Refining a minibinder against a bacterial EVE domain

The target was a bacterial EVE domain-containing protein, and the sequence used may represent a single domain of it. Its binding site consisted mostly of loops, with a few strand and helix residues, and presented a mixture of charged, polar and aromatic side chains.

Target sequence: MAHWLVKSEPDAFSWQQQVENGVEPWTGVRNAQAANHLRSMAVGDRAFFYHSNVGKEIVGVVEVARTAYPDPTDETGRWVCVDVRAVGPMPQPVTLATIKATPELAEIGLVRQSRLSVMPISDEHWRLLCKMGGWKKP

Starting minibinder, 66 residues: QPPRSEGYRDFEYRRYEYLRENGLVAQYEALSEADQDEFDNRMDELLDEGDDEAILRYMRRFFARF

Structure prediction before any mutation:
């Protein structure tokens, strides 16, 4: 099981909408590095759902339900999406401010590649962020 | 496949659309990672402010350097 973080602006597609929809195609990724991360995902991988722009916090966990396939919102055939399903909310949302204030997370991609919308999370960082947010599930 | 409205999720999509609409995708992709980070960071600030003319003016200035 690999771990990831995916970003969504809550005004565009919120954690609540993810929960209501259940399984959702993760469309609209338009960065080559982010798309390569999507191509590396396997079914059963888990990701933090991060509210970008407004909120700036990890609010939930999703699970990859379908590996990368052509993004239906892209007419060029260049871009891919995965399907994700909601696993559950973070009991305590983990803010970007708290992450930046945590020395053990100084090298996390969320801080170092702040413009990247899909990124890997090391098992060490995943475990720490879960502890910070009160996430007790695998 | 059920459609998702517009496909929009993050500023990454909005930055790409501005580049595509102005024919700058290839020029952007030829930039170093550092120059891409500079562009992306400034674009996100401008997108948050919502001033289309400021965005276009910045893009013209930025790409004129290359």
């Amino acid at each position: 099981m690999a771990h990831w973080l995916v970003k969504s602006e809550p005004d565009a597609f919120s954690w609540q909408q993810q929960v209501e929809n259940g399984v959702e195609p993760w469309t609209g990724v338009r960065n080559a590095q982010a798309a390569n991360h999507l191509r590396s995902m396997a079914v059963g991988d888990r990701a933090f759902f991060y509210h970008s722009n407004v909120g700036k916090e990890i609010v939930g966990v999703v699970e990859v339900a379908r590996t990368a396939y052509p993004d239906p919102t892209d007419e060029t055939g260049r871009w891919v999406c995965v399907d994700v399903r909601a696993v559950g909310p973070m009991p305590q949302p983990v803010t970007l401010a708290t992450i930046k204030a945590t020395p053990e997370l100084a090298e996390i991609g969320l801080v170092r590649q702040s413009r990247l919308s899909v990124m890997p999370i090391s098992d060490e960082h995943w475990r720490l962020l879960c502890k910070m947010g009160g996430w007790k599930k695998p | 496949q059920p459609p998702r409205s517009e496909g929009y999720r993050d500023f990454e999509y909005r930055r790409y659309e501005y580049l595509r609409e102005n024919g700058l995708v290839a020029q952007y992709e030829a930039l170093s990672e550092a120059d891409q980070d500079e562009f992306d960071n400034r674009m996100d600030e401008l997108l948050d402010e919502g001033d289309d003319e400021a965005i276009l003016r910045y893009m013209r200035r930025f790409f004129a350097r290359f």

The structures were all computed, and each effect on binding was a model's judgment of the interface rather than a measurement.

In the starting complex, the binder's opening loop ran past target E9, and its first helix lay against the target loops bearing R30 and S117. In the second helix, binder E29 formed a salt bridge with target R78, while the third helix met target R115.

Trial 1 made the binder mutation E12->H, and predicted affinity was far lower. From the first helix, the glutamate had hydrogen-bonded to the backbone of target R30, N31 and S117 and to the S117 side chain. Histidine probably could not reproduce this network, and the variant could not be placed reliably on the target.

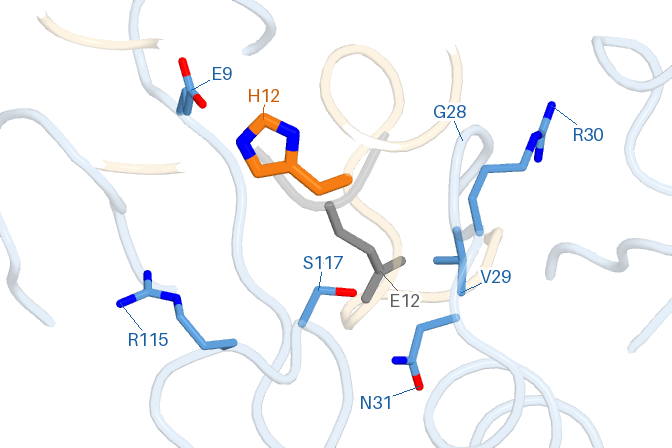
E12->H laid onto the earlier pose near target R30, N31 and S117, with the old side chain gray, the new one orange and target residues blue. Dashes in these pictures mark polar contacts in a single prediction; the text counts only contacts that most of the models share.

Trial 2, E12->F, also underperformed badly in silico. Phenylalanine has no side-chain atoms able to take over the glutamate's hydrogen bonds, which may explain why no dependable binding arrangement emerged.

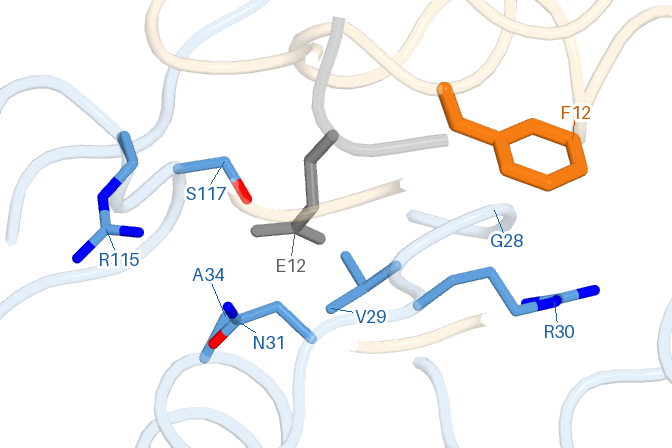
E12->F beside target R30, N31, A34 and S117.

In trial 3, N41->D left predicted affinity about the same. This third-helix asparagine had only grazed target S114 and R115, and the aspartate found no lasting partner. Elsewhere, binder R4 lost its salt bridge to target E24. The mutation was not kept.

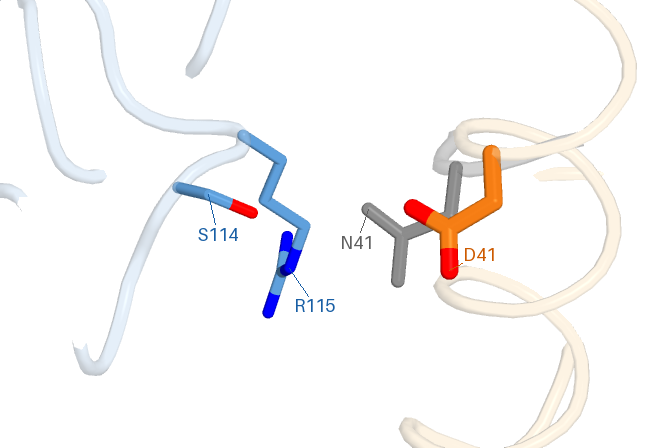
N41->D with target S114 and R115.

Trial 4 combined D10->S + Y16->Q, and the modelled interaction got much weaker. Binder D10, in the loop, had hydrogen-bonded to target S52 while lying near the like charge of E9. Binder Y16, in the first helix, had rested against target R30 and W79. The new complex was too uncertain to interpret, and this trial alone could not apportion the loss.

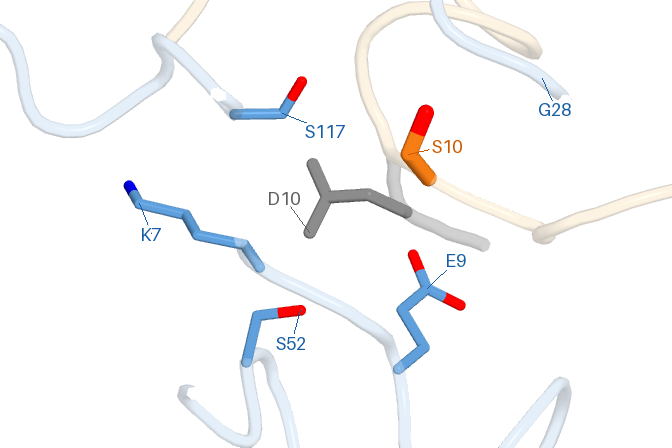
D10->S among target K7, E9, S52 and S117.

R15->K, in trial 5, was predicted to diminish binding sharply. The first-helix arginine had hydrogen-bonded to the backbone of target R115 despite their shared charge. Lysine kept that charge yet gave no reliable pose, suggesting that arginine's reach or hydrogen-bonding geometry mattered.

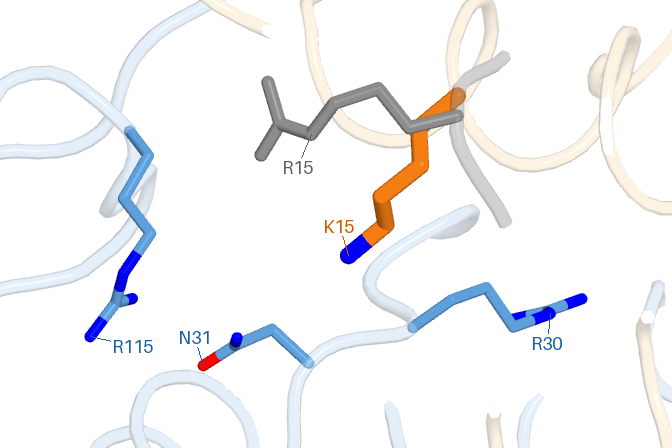
R15->K near target R30, N31 and R115.

With Y13->W + N41->Q in trial 6, predicted affinity was much lower. Binder Y13 had fitted against target G28 and R30, whereas binder N41 was peripheral. The larger indole may have been hard to accommodate against that loop, but the binder's new placement was too doubtful to show this.

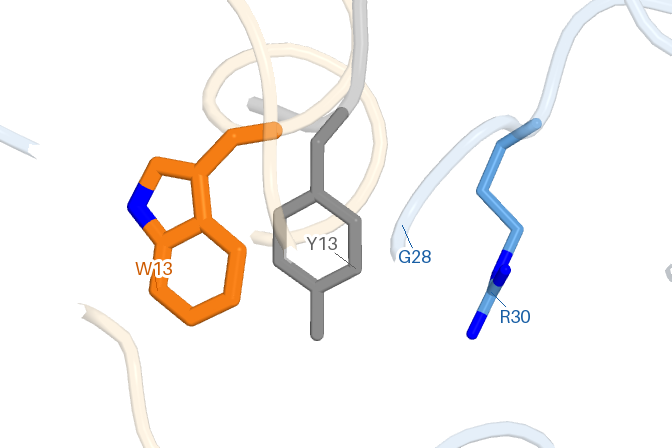
Y13->W beside target G28 and R30.

Trial 7, R9->G, performed about as well in silico as the best design so far and was not retained. The arginine had contacted target F13 and W26 and hydrogen-bonded to the backbone of E9, P25 and T27. Glycine merely brushed target E9 and A12. The binder shifted, loosening its E12 from target S117, while its R4 left target E24 for W26 and T27. One arginine may thus have stood in for the other.

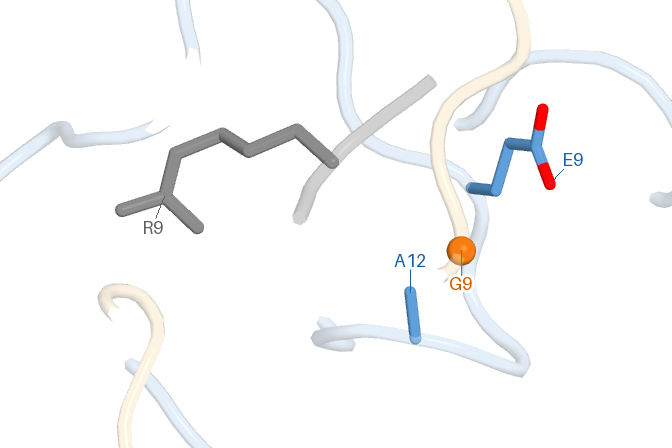
R9->G near target E9 and A12, with the old binder laid onto the new pose.

In trial 8, Y13->W + Q27->E made the modelled interaction far weaker. Binder Q27, in the second helix, had made no consistent target contact. Both variants carrying W13 lacked a trustworthy pose, pointing to disturbed packing against target G28 and R30, although the tryptophan was not tested alone.

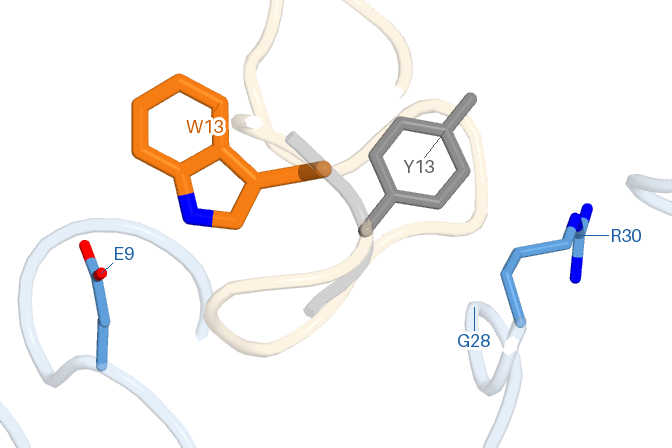
Y13->W with target E9, G28 and R30.

Trial 9 paired F11->Y + Y16->R and underperformed heavily in silico. Binder F11 had lain against target E9 and N53, and binder Y16 against target R30 and W79. The added hydroxyl might have crowded the first site, or the arginine might have repelled target R30. Without a credible complex, the cause remained open.

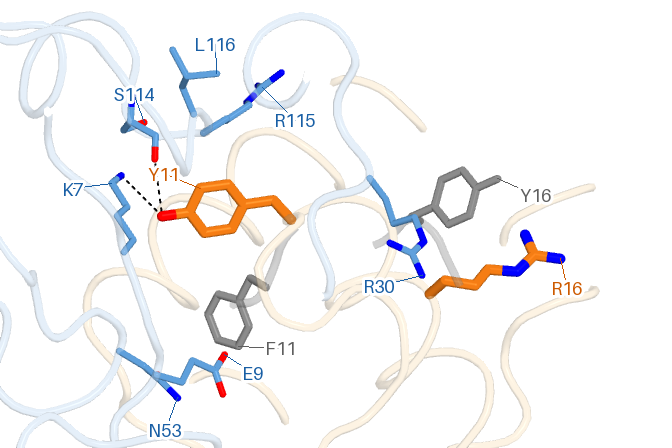
F11->Y + Y16->R amid target E9, R30, N53 and R115.

For trial 10, Q1->L + D40->W, predicted affinity was far lower. The binder's terminal glutamine had only skimmed target R66 and Y69, while its D40 had sat against target R115. Excess bulk at position 40 was a plausible cause, but the mutations were not separated and the new contacts were uncertain.

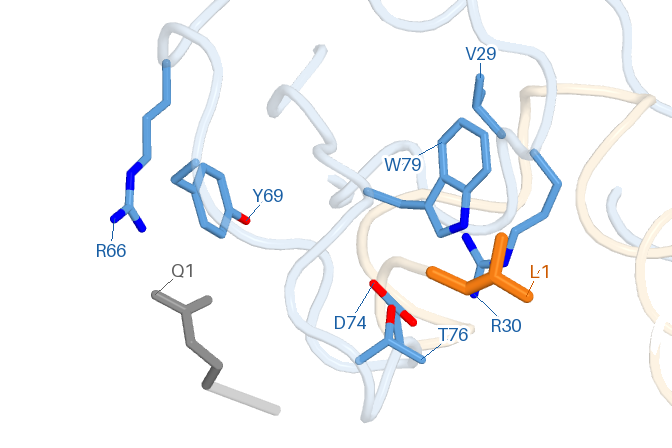
Q1->L laid onto the earlier pose, with target residues including R66, Y69 and W79.

Trial 11 introduced D10->L + R14->H, and the modelled interaction hardly changed in strength. Leucine traded the hydrogen bond to target S52 and the repulsion from E9 for packing against K7, V29 and S117. Histidine gave up a faint contact with target E9. Binder D40 gained a salt bridge to target R115, but binder R4, F11 and E12 lost contacts. The changes may have cancelled, and neither mutation was kept.

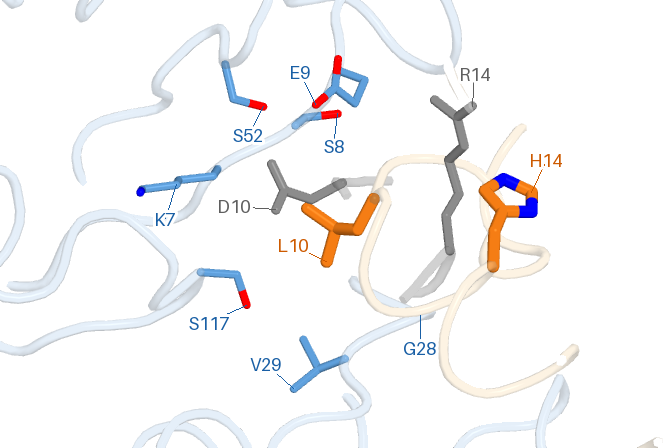
D10->L + R14->H near target K7, E9, V29 and S117.

R4->V, in trial 12, had essentially no effect on predicted affinity. The salt bridge to target E24 disappeared and valine made no stable contact, so that ion pair appeared dispensable. The starting sequence remained the best design so far.

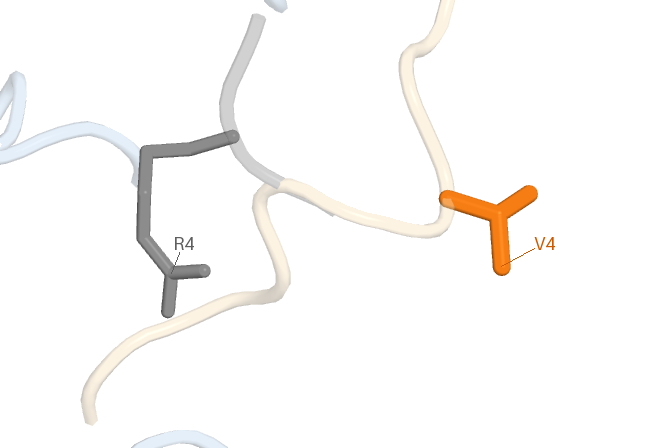
R4->V with the old binder laid onto the new pose and no target residue near enough to draw.

Trial 13, D10->E + Y16->D, was predicted to diminish binding greatly. Glutamate preserved the negative charge at the position near target E9, and aspartate removed the ring that had met target R30 and W79. The variant had no well-defined position on the target.

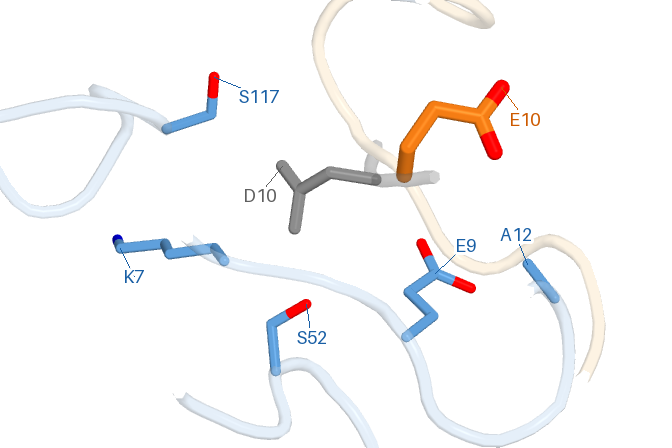
D10->E laid onto the earlier pose near target K7, E9 and S52.

Trial 14 tested Y16->D alone, and predicted affinity was again far lower, with no dependable pose. This mutation was therefore sufficient for a large loss. Variants with glutamine, arginine or aspartate here had all fared poorly, suggesting that target R30 and W79 favored an aromatic surface over a polar group of any charge.

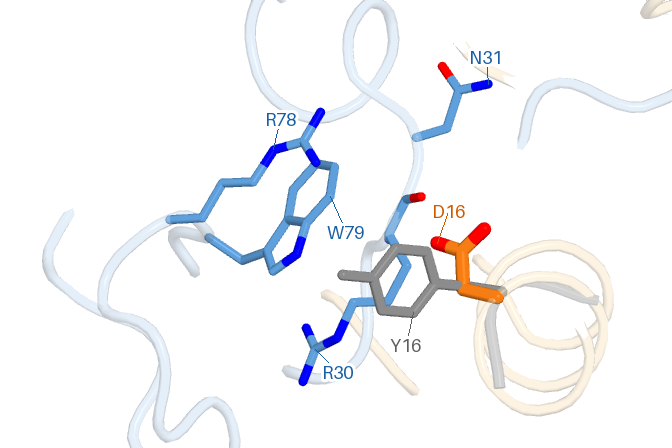
Y16->D laid onto the earlier pose beside target R30, R78 and W79.

Trial 15 tested D10->S alone, and predicted affinity was higher. Serine gave up the hydrogen bond to target S52 and only lightly touched E9 and A12. The binder's R4 salt bridge also went, as did hydrogen bonds from its R9 and E12 to the target backbone. Relief of repulsion from target E9 may have outweighed these losses. Leucine had removed the charge without a gain, albeit alongside another mutation, so small size may also have helped. This variant became the best design so far, and it implicated Y16->Q in the loss in trial 4.

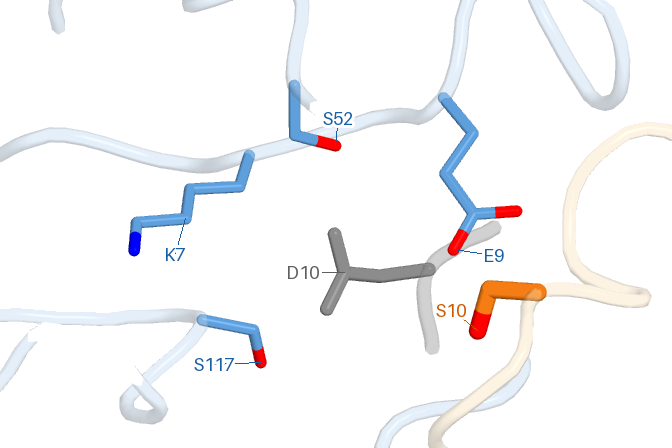
D10->S with target K7, E9, S52 and S117.

Trial 16 added D40->A + D48->N to the serine variant and outperformed it by a wide margin in silico. Both positions lay in the third helix. Alanine kept the packing against target R115, and asparagine hydrogen-bonded to target N53, where aspartate had lacked a steady partner. Binder E12 and R15 gained hydrogen bonds to the backbone of target S117 and R115, respectively, and binder E33 settled against target R115, though binder Y16 lost a hydrogen bond to target W79. The binder seemed better seated, but neither mutation could be credited alone. Both were carried forward.

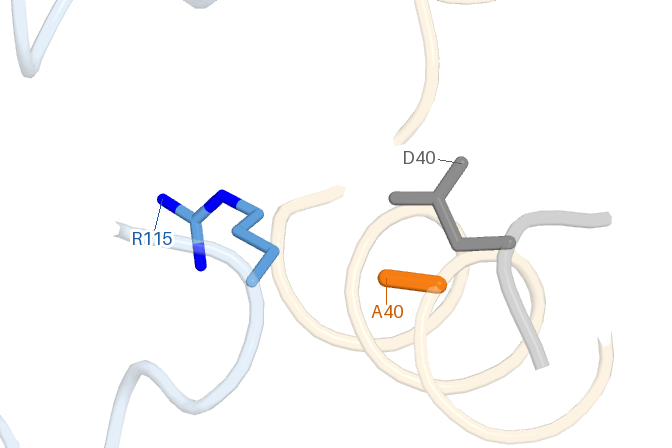
D40->A beside target R115.

In trial 17, F11->H + F39->W made the modelled interaction weaker than in the best design so far. Histidine preserved the backbone hydrogen bond and packing with target E9 but lost the contact with N53. Binder position 39 had no consistent target contact before or after. The lost packing was a likely cause, although the tryptophan could have acted within the binder's fold. The pair was discarded.

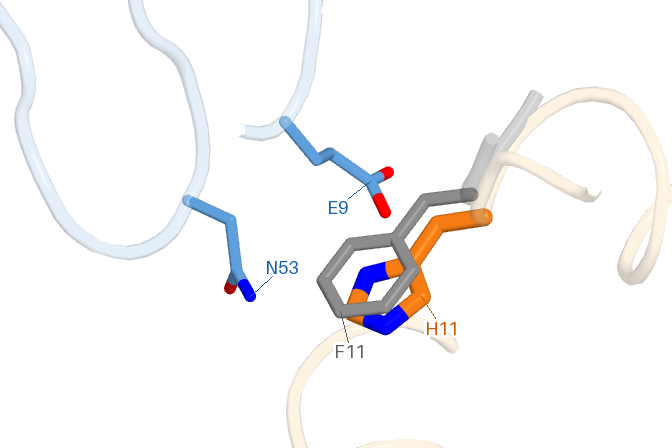
F11->H with target E9 and N53.

The best design overall came from trial 16 and carried D10->S + D40->A + D48->N. Its interface was confidently modelled, and its predicted affinity was far higher than that of the start.

Final sequence: QPPRSEGYRSFEYRRYEYLRENGLVAQYEALSEADQDEFANRMDELLNEGDDEAILRYMRRFFARF

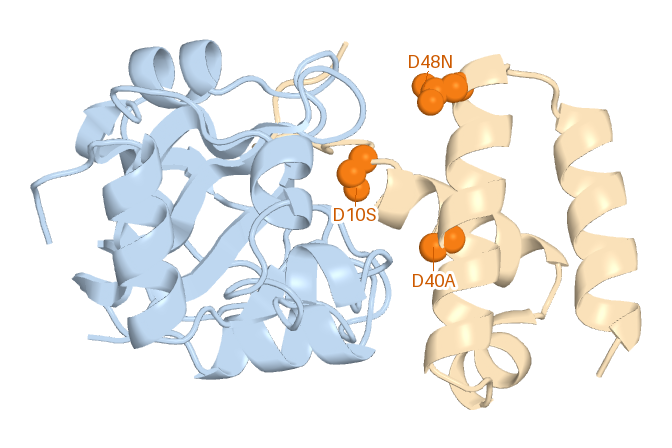
The final complex, with the target pale blue, the binder pale orange and the side chains changed from the start as orange spheres.

For this target, the predictions favored an interface built on the binder's first helix: glutamate at 12 to hydrogen-bond with target R30, N31 and S117, and arginine at 15 to reach the backbone of target R115. Around them they favored phenylalanine at 11 against target E9 and N53, tyrosine at 13 against G28 and R30, and tyrosine at 16 against R30 and W79.

They also favored a small, neutral residue at binder position 10, and alanine at 40 together with asparagine at 48. In that setting, binder E33 and D37 formed salt bridges with target R115. Binder positions 4, 9 and 41 each tolerated a single substitution. The changes to avoid were replacing binder E12, R15 or Y16 and, on the weaker evidence of paired mutations, putting a polar ring at 11 or tryptophan at 13 or 40.